# Tuning a nanobody against a TonB-dependent receptor

The target is a TonB-dependent receptor from Pasteurellaceae, possibly just one domain of it.

Target sequence: MQKNILAVLFATVASFASAADLSATCKQYFSDIDEYVKAVPAEQSSMMKQQLDASKQQISAMPADTQEQACKQGIESLKQMKTMMPK

Starting nanobody, numbered sequentially along the chain: QVQLVESGGGLVQPGGSLRLSCAASGFISSYFSMGWYRQAPGKQRELVARFYRGGSTEYADSVKGRFTISGDNAKNTVYLQMNSLKPEDTAVYYCNAFGFRSDGGGLPSFYWGQGTQVTVSS

Folding the sequences together gives this model.
Amino acid sequence: MQKNILAVLFATVASFASAADLSATCKQYFSDIDEYVKAVPAEQSSMMKQQLDASKQQISAMPADTQEQACKQGIESLKQMKTMMPK
Amino acid sequence: QVQLVESGGGLVQPGGSLRLSCAASGFISSYFSMGWYRQAPGKQRELVARFYRGGSTEYADSVKGRFTISGDNAKNTVYLQMNSLKPEDTAVYYCNAFGFRSDGGGLPSFYWGQGTQVTVSS
């Protein structure tokens, strides 16, 4: 039964790797946007964190191509904003 | 698709006033924050003022006391009242918004308008 355990384990890993995984691009995006949220006025940062947590759950359930496209756009948008941050 | 439409720019004498408006569409619910940035020729784009939906505001030091940002959350619109305008306020003013786009997988992001020219001519 279990001489194919590696194949079954990989199939089990494939089940874990369903639409719940974040792509590397999205992991980078959420790391970058977390830094932005720490710099906003303190009374607003907790509301932003709640929205970001909800967004992370929503995007992790989407196809990898959708994650990649959305998070690339987010990274580029945030990169542009970093050049304009007040001192 | 998020769209930001600026209006209210123009030519004004030093000491005059202008009021900019920026209307946002394409967010799932509403913006989280909206602001104004400006860019003079040959300079980097810089923050002018930002309005957070909860009522908090930020201002560049150069405009404090002269400019007031306000928001109308029901209309997804922010306003920049610019008083006591100076020649150094001459720039293209860009609206910027942070929020969730209706077609983008639920991620919040930053979006830009096309800009409106403000010219303060002596």
């Amino acid at each position: 039964m279990q001489k194919n355990i590696l194949a079954v384990l990989f199939a089990t890993v494939a089940s874990f790797a369903s639409a719940a995984d974040l792509s590397a691009t999205c992991k980078q995006y959420f790391s970058d946007i977390d830094e932005y949220v720490k710099a906003v006025p303190a009374e607003q940062s907790s509301m932003m964190k709640q929205q970001l947590d909800a967004s992370k759950q929503q995007i992790s359930a989407m196809p990898a191509d959708t994650q990649e496209q959305a998070c690339k756009q987010g990274i580029e948008s945030l990169k542009q904003m970093k050049t304009m941050m007040p001192k | 698709q998020v769209q930001l439409v600026e209006s209210g720019g123009g030519l004004v004498q030093p000491g005059g006033s202008l009021r900019l408006s920026c209307a946002a569409s394409g967010f799932i619910s509403s913006y989280f924050s909206m602001g104004w940035y400006r860019q003079a020729p040959g300079k980097q784009r810089e923050l002018v003022a930002r309005f957070y939906r909860g009522g908090s505001t930020e201002y560049a030091d150069s405009v404090k006391g002269r400019f007031t940002i306000s928001g109308d959350n029901a209309k997804n619109t922010v306003y920049l009242q610019m008083n006591s305008l100076k020649p150094e306020d001459t720039a293209v003013y860009y609206c910027n918004a942070f929020g969730f786009r209706s077609d983008g997988g639920g991620l919040p992001s930053f979006y830009w308008g096309q800009g409106t020219q403000v010219t303060v001519s002596s």

All structures and effects on binding here are computed predictions, untested by experiment.

## 1. Aspartate in place of Asn96

The predicted change in binding for aspartate in place of Asn96, in the nanobody's CDR3 loop, is a decrease. Asparagine rests against target Met81, while aspartate finds no steady partner, perhaps because a charge sits poorly beside greasy methionine. The starting design stays.

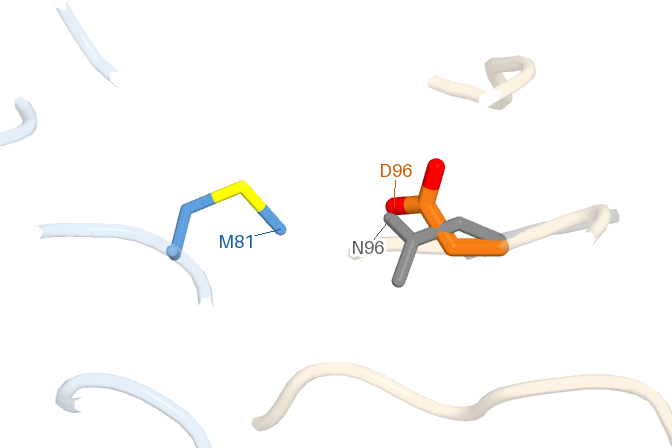
Aspartate (orange) in place of Asn96 (gray), with target Met81 (blue). Throughout, dashed lines are the polar contacts of just the one model drawn; the text counts only contacts that most of the models share.

## 2. Tryptophan in place of Pro108

Tryptophan in place of Pro108 in CDR3 registers as roughly neutral for predicted affinity. The backbone hydrogen bond to target Tyr29 survives, while the side chain trades target Leu52 for Gln51. The nanobody's Phe100 loses its own contact with Gln51, suggesting that the large ring merely redistributes packing. Proline stays.

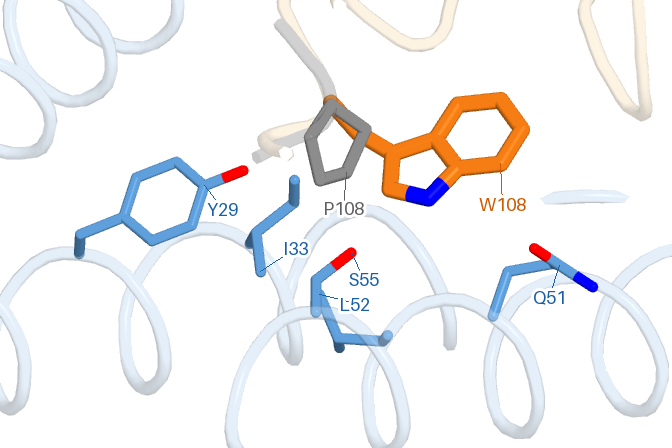
Tryptophan in place of Pro108, with target Tyr29, Gln51 and Leu52.

## 3. Lysine in place of Ser109

Here's the takeaway for lysine in place of Ser109 in CDR3: predicted binding improves. Serine's hydrogen bond to target Ser77 gives way to packing against both Ser77 and Gln73, plausibly because lysine reaches farther along that helix. The nanobody's Phe110 also gains packing against Ser77. This candidate becomes the best design so far.

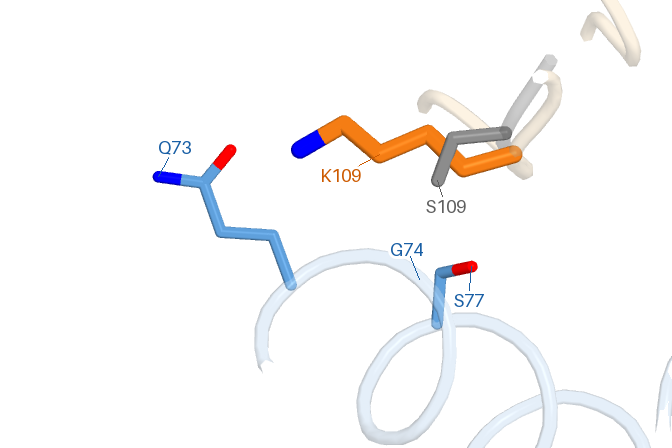
Lysine in place of Ser109, with target Gln73, Gly74 and Ser77.

## 4. Phenylalanine in place of Tyr52

Phenylalanine in place of Tyr52 in CDR2 is predicted to weaken binding sharply. The ring still meets target Val40, Gln44 and Met48 but loses Pro41, and the nanobody's Lys109 leaves target Gln73. Only a hydroxyl is removed, so a polar edge may matter here, although no hydrogen bond is seen. Tyrosine stays.

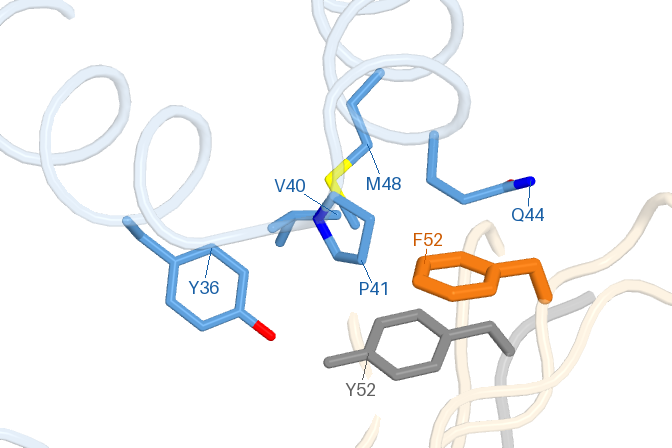
Phenylalanine in place of Tyr52, with target Val40, Pro41, Gln44 and Met48.

## 5. Proline in place of Gly104

The model estimates that proline in place of Gly104 in CDR3 boosts binding. Glycine only grazes target Gln58 and Met62, whereas proline settles against Met62. Its ring supplies nonpolar surface and may also stiffen the loop. Pro104 joins Lys109 in the best design so far.

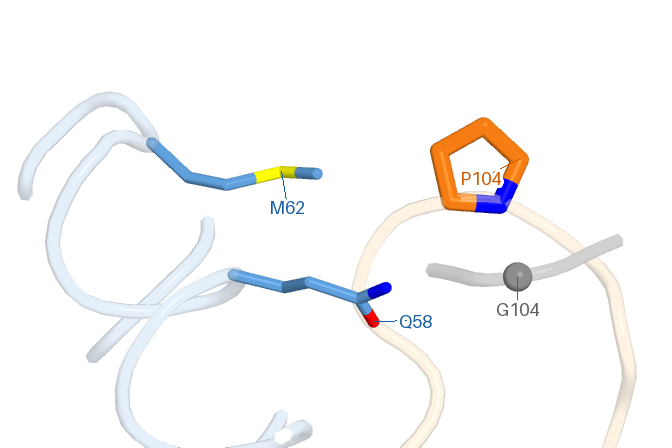
Proline in place of Gly104, with target Gln58 and Met62.

## 6. Valine in place of Leu107

For valine in place of Leu107 in CDR3, the predicted change in binding is negligible. Valine keeps target Tyr29, Ile59, Ala70 and Cys71, and exchanges Ser55 for Phe30. This largely hydrophobic patch seems to accept either branched side chain. Leucine stays.

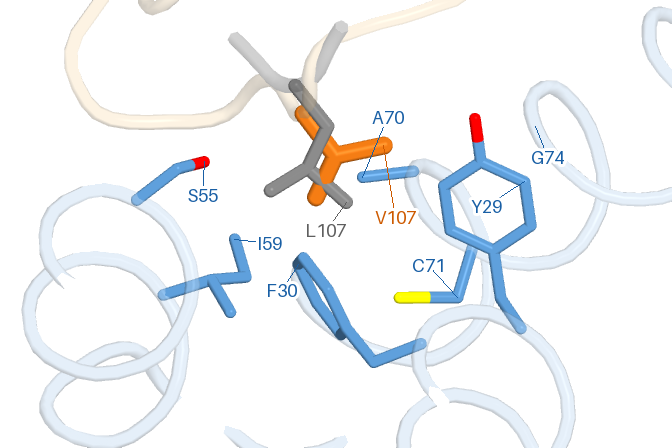
Valine in place of Leu107, with target Tyr29, Phe30, Ile59, Ala70 and Cys71.

## 7. Tyrosine in place of Ser33

Tyrosine in place of Ser33 in CDR1 is flagged for a large predicted affinity loss. Serine just brushes target Tyr36, and tyrosine makes no lasting contact. The nanobody shifts, losing packing at target Tyr36, Met48 and Met84, which suggests that the original arrangement lacks room for the ring. Serine stays.

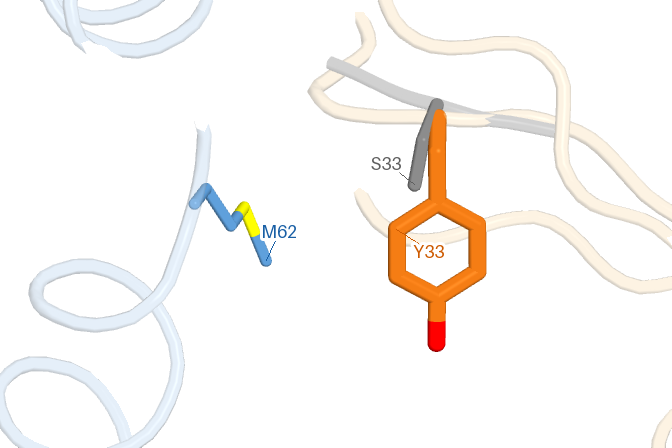
Tyrosine in place of Ser33, with target Met62 and the old nanobody overlaid on the new pose.

## 8. Phenylalanine in place of Tyr31

The takeaway for phenylalanine in place of Tyr31 in CDR1 is that predicted binding deteriorates. Neither residue touches the target consistently, so the contacts do not explain this result. The substitution is dropped.

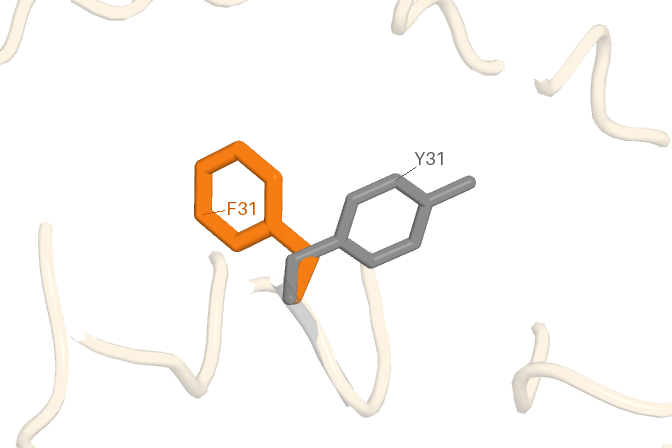
Phenylalanine in place of Tyr31, with no target residue near enough to draw.

## 9. Histidine in place of Lys109

Histidine in place of Lys109 is expected to weaken binding greatly. Lysine lies against target Gln73, but with histidine the nanobody repositions and this residue only skims target Gln51. The shorter, stiffer side chain may be unable to match lysine's reach. Lysine stays.

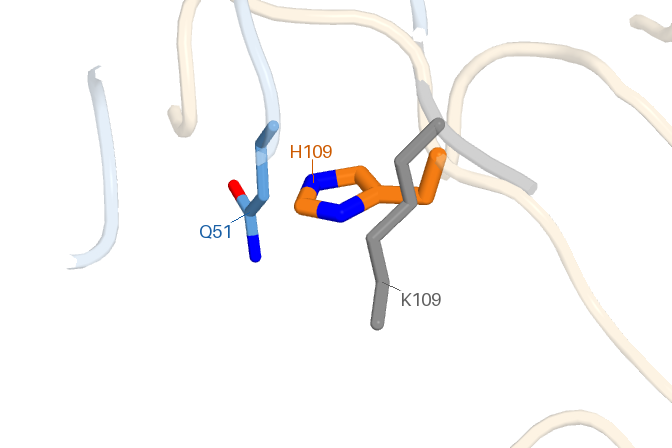
Histidine in place of Lys109, with target Gln51 and the old nanobody overlaid on the new pose.

## 10. Leucine in place of Glu58

The model estimates that leucine in place of Glu58 in CDR2 leaves binding about the same. Glutamate has only a glancing contact with target Pro41, and leucine has no steady one, so the charge probably matters little at this edge. Glutamate stays.

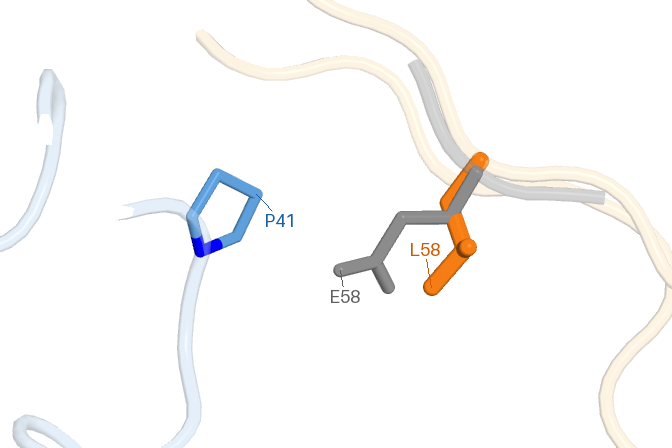
Leucine in place of Glu58, with target Pro41.

## 11. Tryptophan in place of Phe110

The computed change in binding for tryptophan in place of Phe110 in CDR3 is a large decrease. Tryptophan retains packing against target Tyr36, Ser77, Leu78 and Met81, keeps the backbone hydrogen bond to Ser77, and even adds Ile33. The contacts do not account for the loss, though the larger ring may strain a snug fit. Phenylalanine stays.

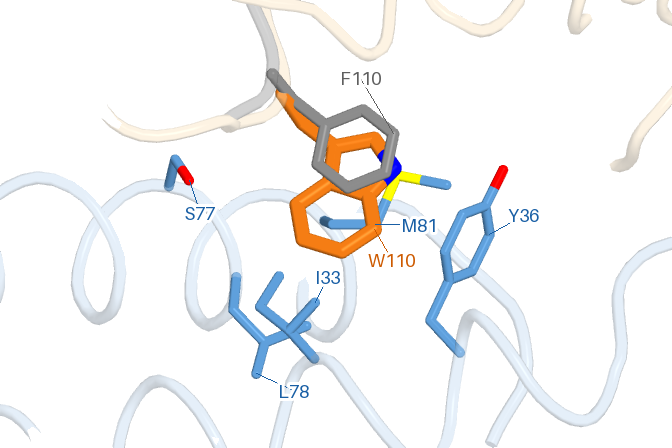
Tryptophan in place of Phe110, with target Ile33, Tyr36, Ser77, Leu78 and Met81.

## 12. Valine in place of Gly54

Valine in place of Gly54 in CDR2 comes up as about neutral for predicted affinity. Where glycine hardly reaches target Gln44, valine leans on Glu43 and Gln44 and forms a backbone hydrogen bond to the latter. The nanobody's Tyr52 loses target Met48, however, which may offset the gains. Glycine stays.

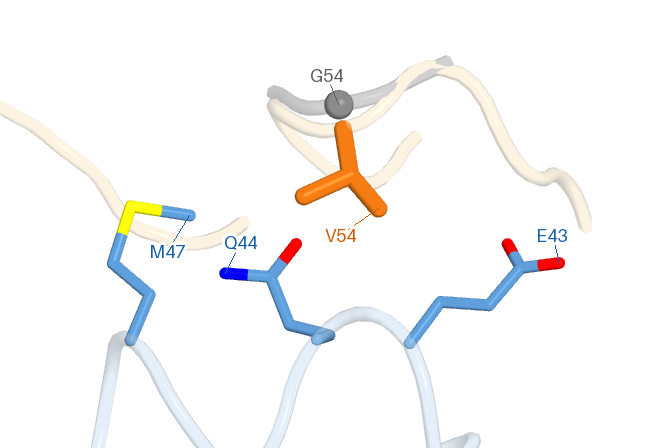
Valine in place of Gly54, with target Glu43, Gln44 and Met47.

## 13. Leucine in place of Phe32

Here's the takeaway for leucine in place of Phe32 in CDR1: modeled binding worsens. Both residues meet target Met48 and Gln51, but a flat aromatic face may cover them better. The nanobody's framework Tyr37 also moves from target Met84 to Met85. Phenylalanine stays.

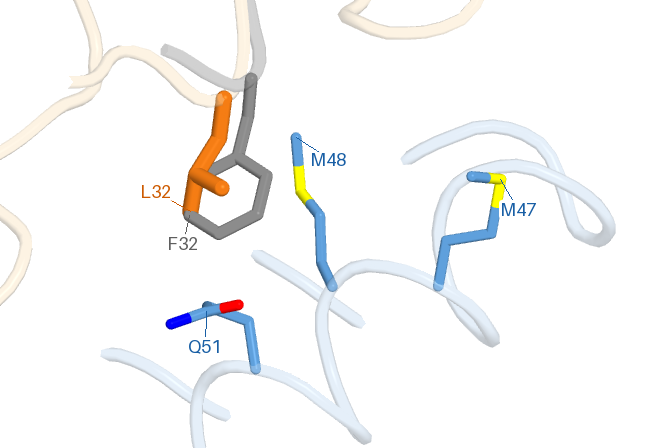
Leucine in place of Phe32, with target Met47, Met48 and Gln51.

## 14. Histidine in place of Pro108

Histidine in place of Pro108 is predicted to weaken binding severely. Proline touches target Leu52 and makes a backbone hydrogen bond to Tyr29, but the histidine candidate cannot be placed reliably, leaving its contacts unknown. Since tryptophan is tolerated here, neither bulk nor the loss of proline's rigidity is a sufficient explanation. Proline stays.

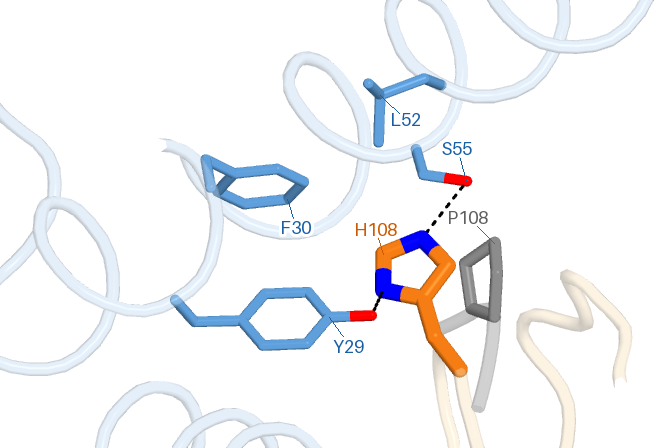
Histidine in place of Pro108, with target Tyr29, Phe30, Leu52 and Ser55.

## 15. Threonine in place of Lys109

The model estimates that threonine in place of Lys109 greatly diminishes binding. Like the original serine, threonine hydrogen-bonds to target Ser77 and misses Gln73, and the nanobody's Phe110 no longer packs against Ser77. Of the four residues tried here, only lysine reaches Gln73, which may explain its advantage. It is retained.

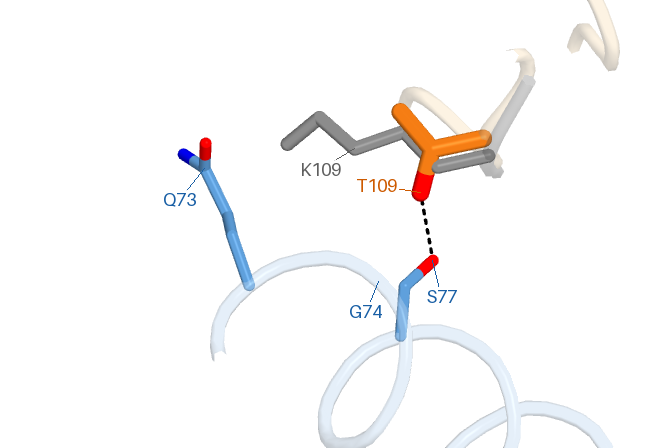
Threonine in place of Lys109, with target Gln73, Gly74 and Ser77.

## 16. Leucine in place of Arg53

For leucine in place of Arg53 in CDR2, the expected change in binding is essentially none. Arginine only grazes target Gln44, while leucine makes a backbone hydrogen bond to it and rests on target Met47. The hydrophobic pairing looks reasonable, yet brings no clear benefit. Arginine stays.

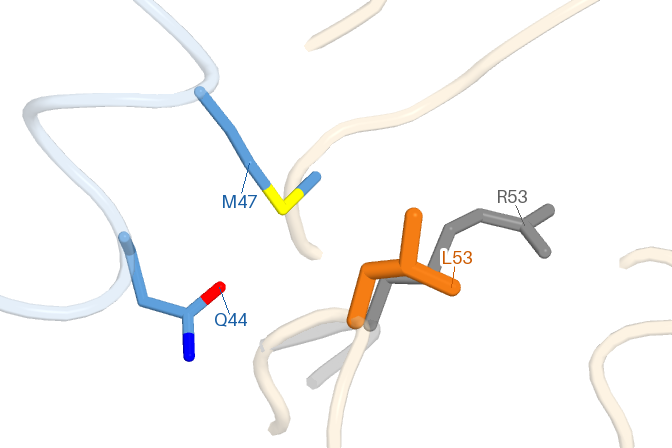
Leucine in place of Arg53, with target Gln44 and Met47.

## 17. Proline in place of Tyr52

Proline in place of Tyr52 is flagged for a predicted affinity loss. Tyrosine spans target Val40, Pro41, Gln44 and Met48, whereas the much smaller proline merely brushes Gln44. Lost packing is a likely cost, though it does not explain why phenylalanine fares worse still. Tyrosine stays.

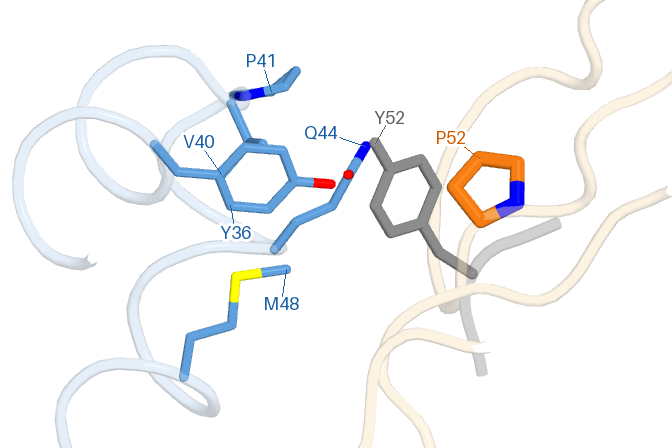
Proline in place of Tyr52, with target Val40, Pro41, Gln44 and Met48.

## 18. Tyrosine in place of Leu107

The upshot for tyrosine in place of Leu107 is that predicted binding deteriorates badly. Tyrosine packs against target Ala70 and Gln73, hydrogen-bonding to Gln73 and the Ala70 backbone, but gives up Tyr29, Ser55, Ile59 and Cys71. It appears too large or polar for the patch that leucine and valine occupy. Leucine stays.

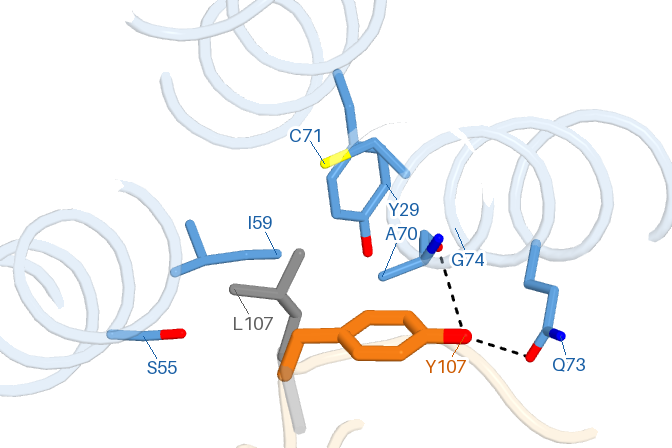
Tyrosine in place of Leu107, with target Tyr29, Ile59, Ala70 and Gln73.

## 19. Tryptophan in place of Tyr52

Tryptophan in place of Tyr52 is predicted to have little effect on binding. Like phenylalanine, it keeps target Val40, Gln44 and Met48 and loses Pro41, so that loss alone cannot explain phenylalanine's result. Tryptophan's polar ring NH may stand in for the hydroxyl, or a new hydrogen bond from the nanobody's Lys109 to target Gln73 may compensate. Tyrosine stays.

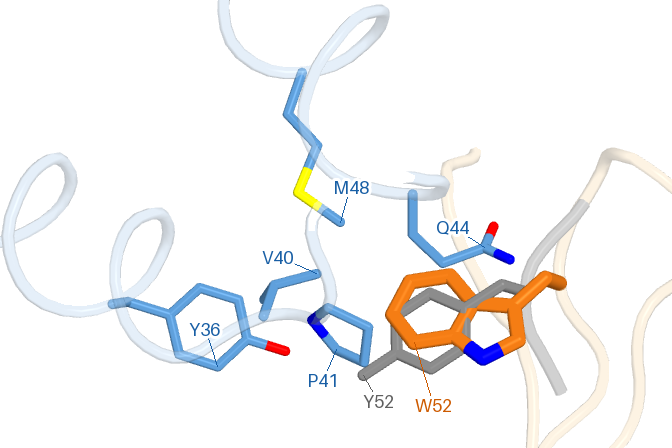
Tryptophan in place of Tyr52, with target Val40, Pro41, Gln44 and Met48.

## What this target wants from a binder

The best design overall carries lysine in place of Ser109 and proline in place of Gly104. It is predicted to bind far better than the starting nanobody, with a confidently modeled interface.

Final sequence: QVQLVESGGGLVQPGGSLRLSCAASGFISSYFSMGWYRQAPGKQRELVARFYRGGSTEYADSVKGRFTISGDNAKNTVYLQMNSLKPEDTAVYYCNAFGFRSDPGGLPKFYWGQGTQVTVSS

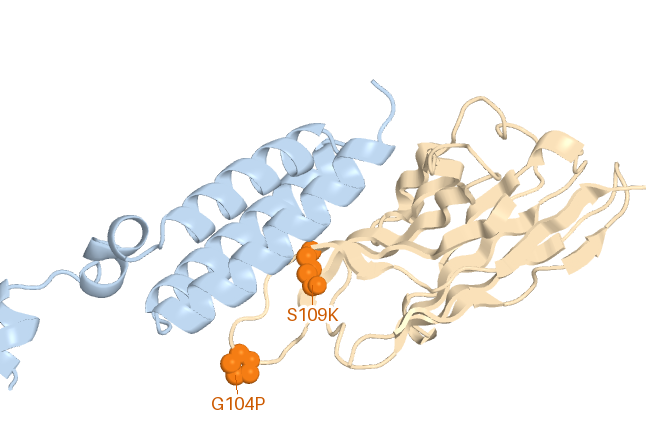
The final complex, with the target in pale blue, the nanobody in pale orange, and its Pro104 and Lys109 side chains as orange spheres.

The predictions favor a largely hydrophobic CDR3 laid against the target's helices. They prefer proline at 104 against target Met62, leucine or valine at 107 near target Tyr29 and Ile59, lysine at 109 reaching target Gln73, and phenylalanine at 110 among target Tyr36, Leu78 and Met81. Both residues tolerated at 108, proline and tryptophan, keep the backbone hydrogen bond to target Tyr29.

Outside CDR3, they favor phenylalanine at 32 and an aromatic ring with a polar group at 52, both meeting target Met48. The nanobody's Phe98 and Phe100 add packing, and its framework Tyr37, Arg45 and Trp112 together cover target Met81 and Met84, though no substitution tests these positions.

The predictions argue against larger rings at 33, 107 and 110, aspartate at 96, histidine at 108, and histidine or threonine at 109. They also disfavor leucine at 32, proline at 52, and phenylalanine at 31 or 52. Extra contacts at 53 and 54 bring no clear gain, suggesting that how well a side chain fits matters more than how much it touches.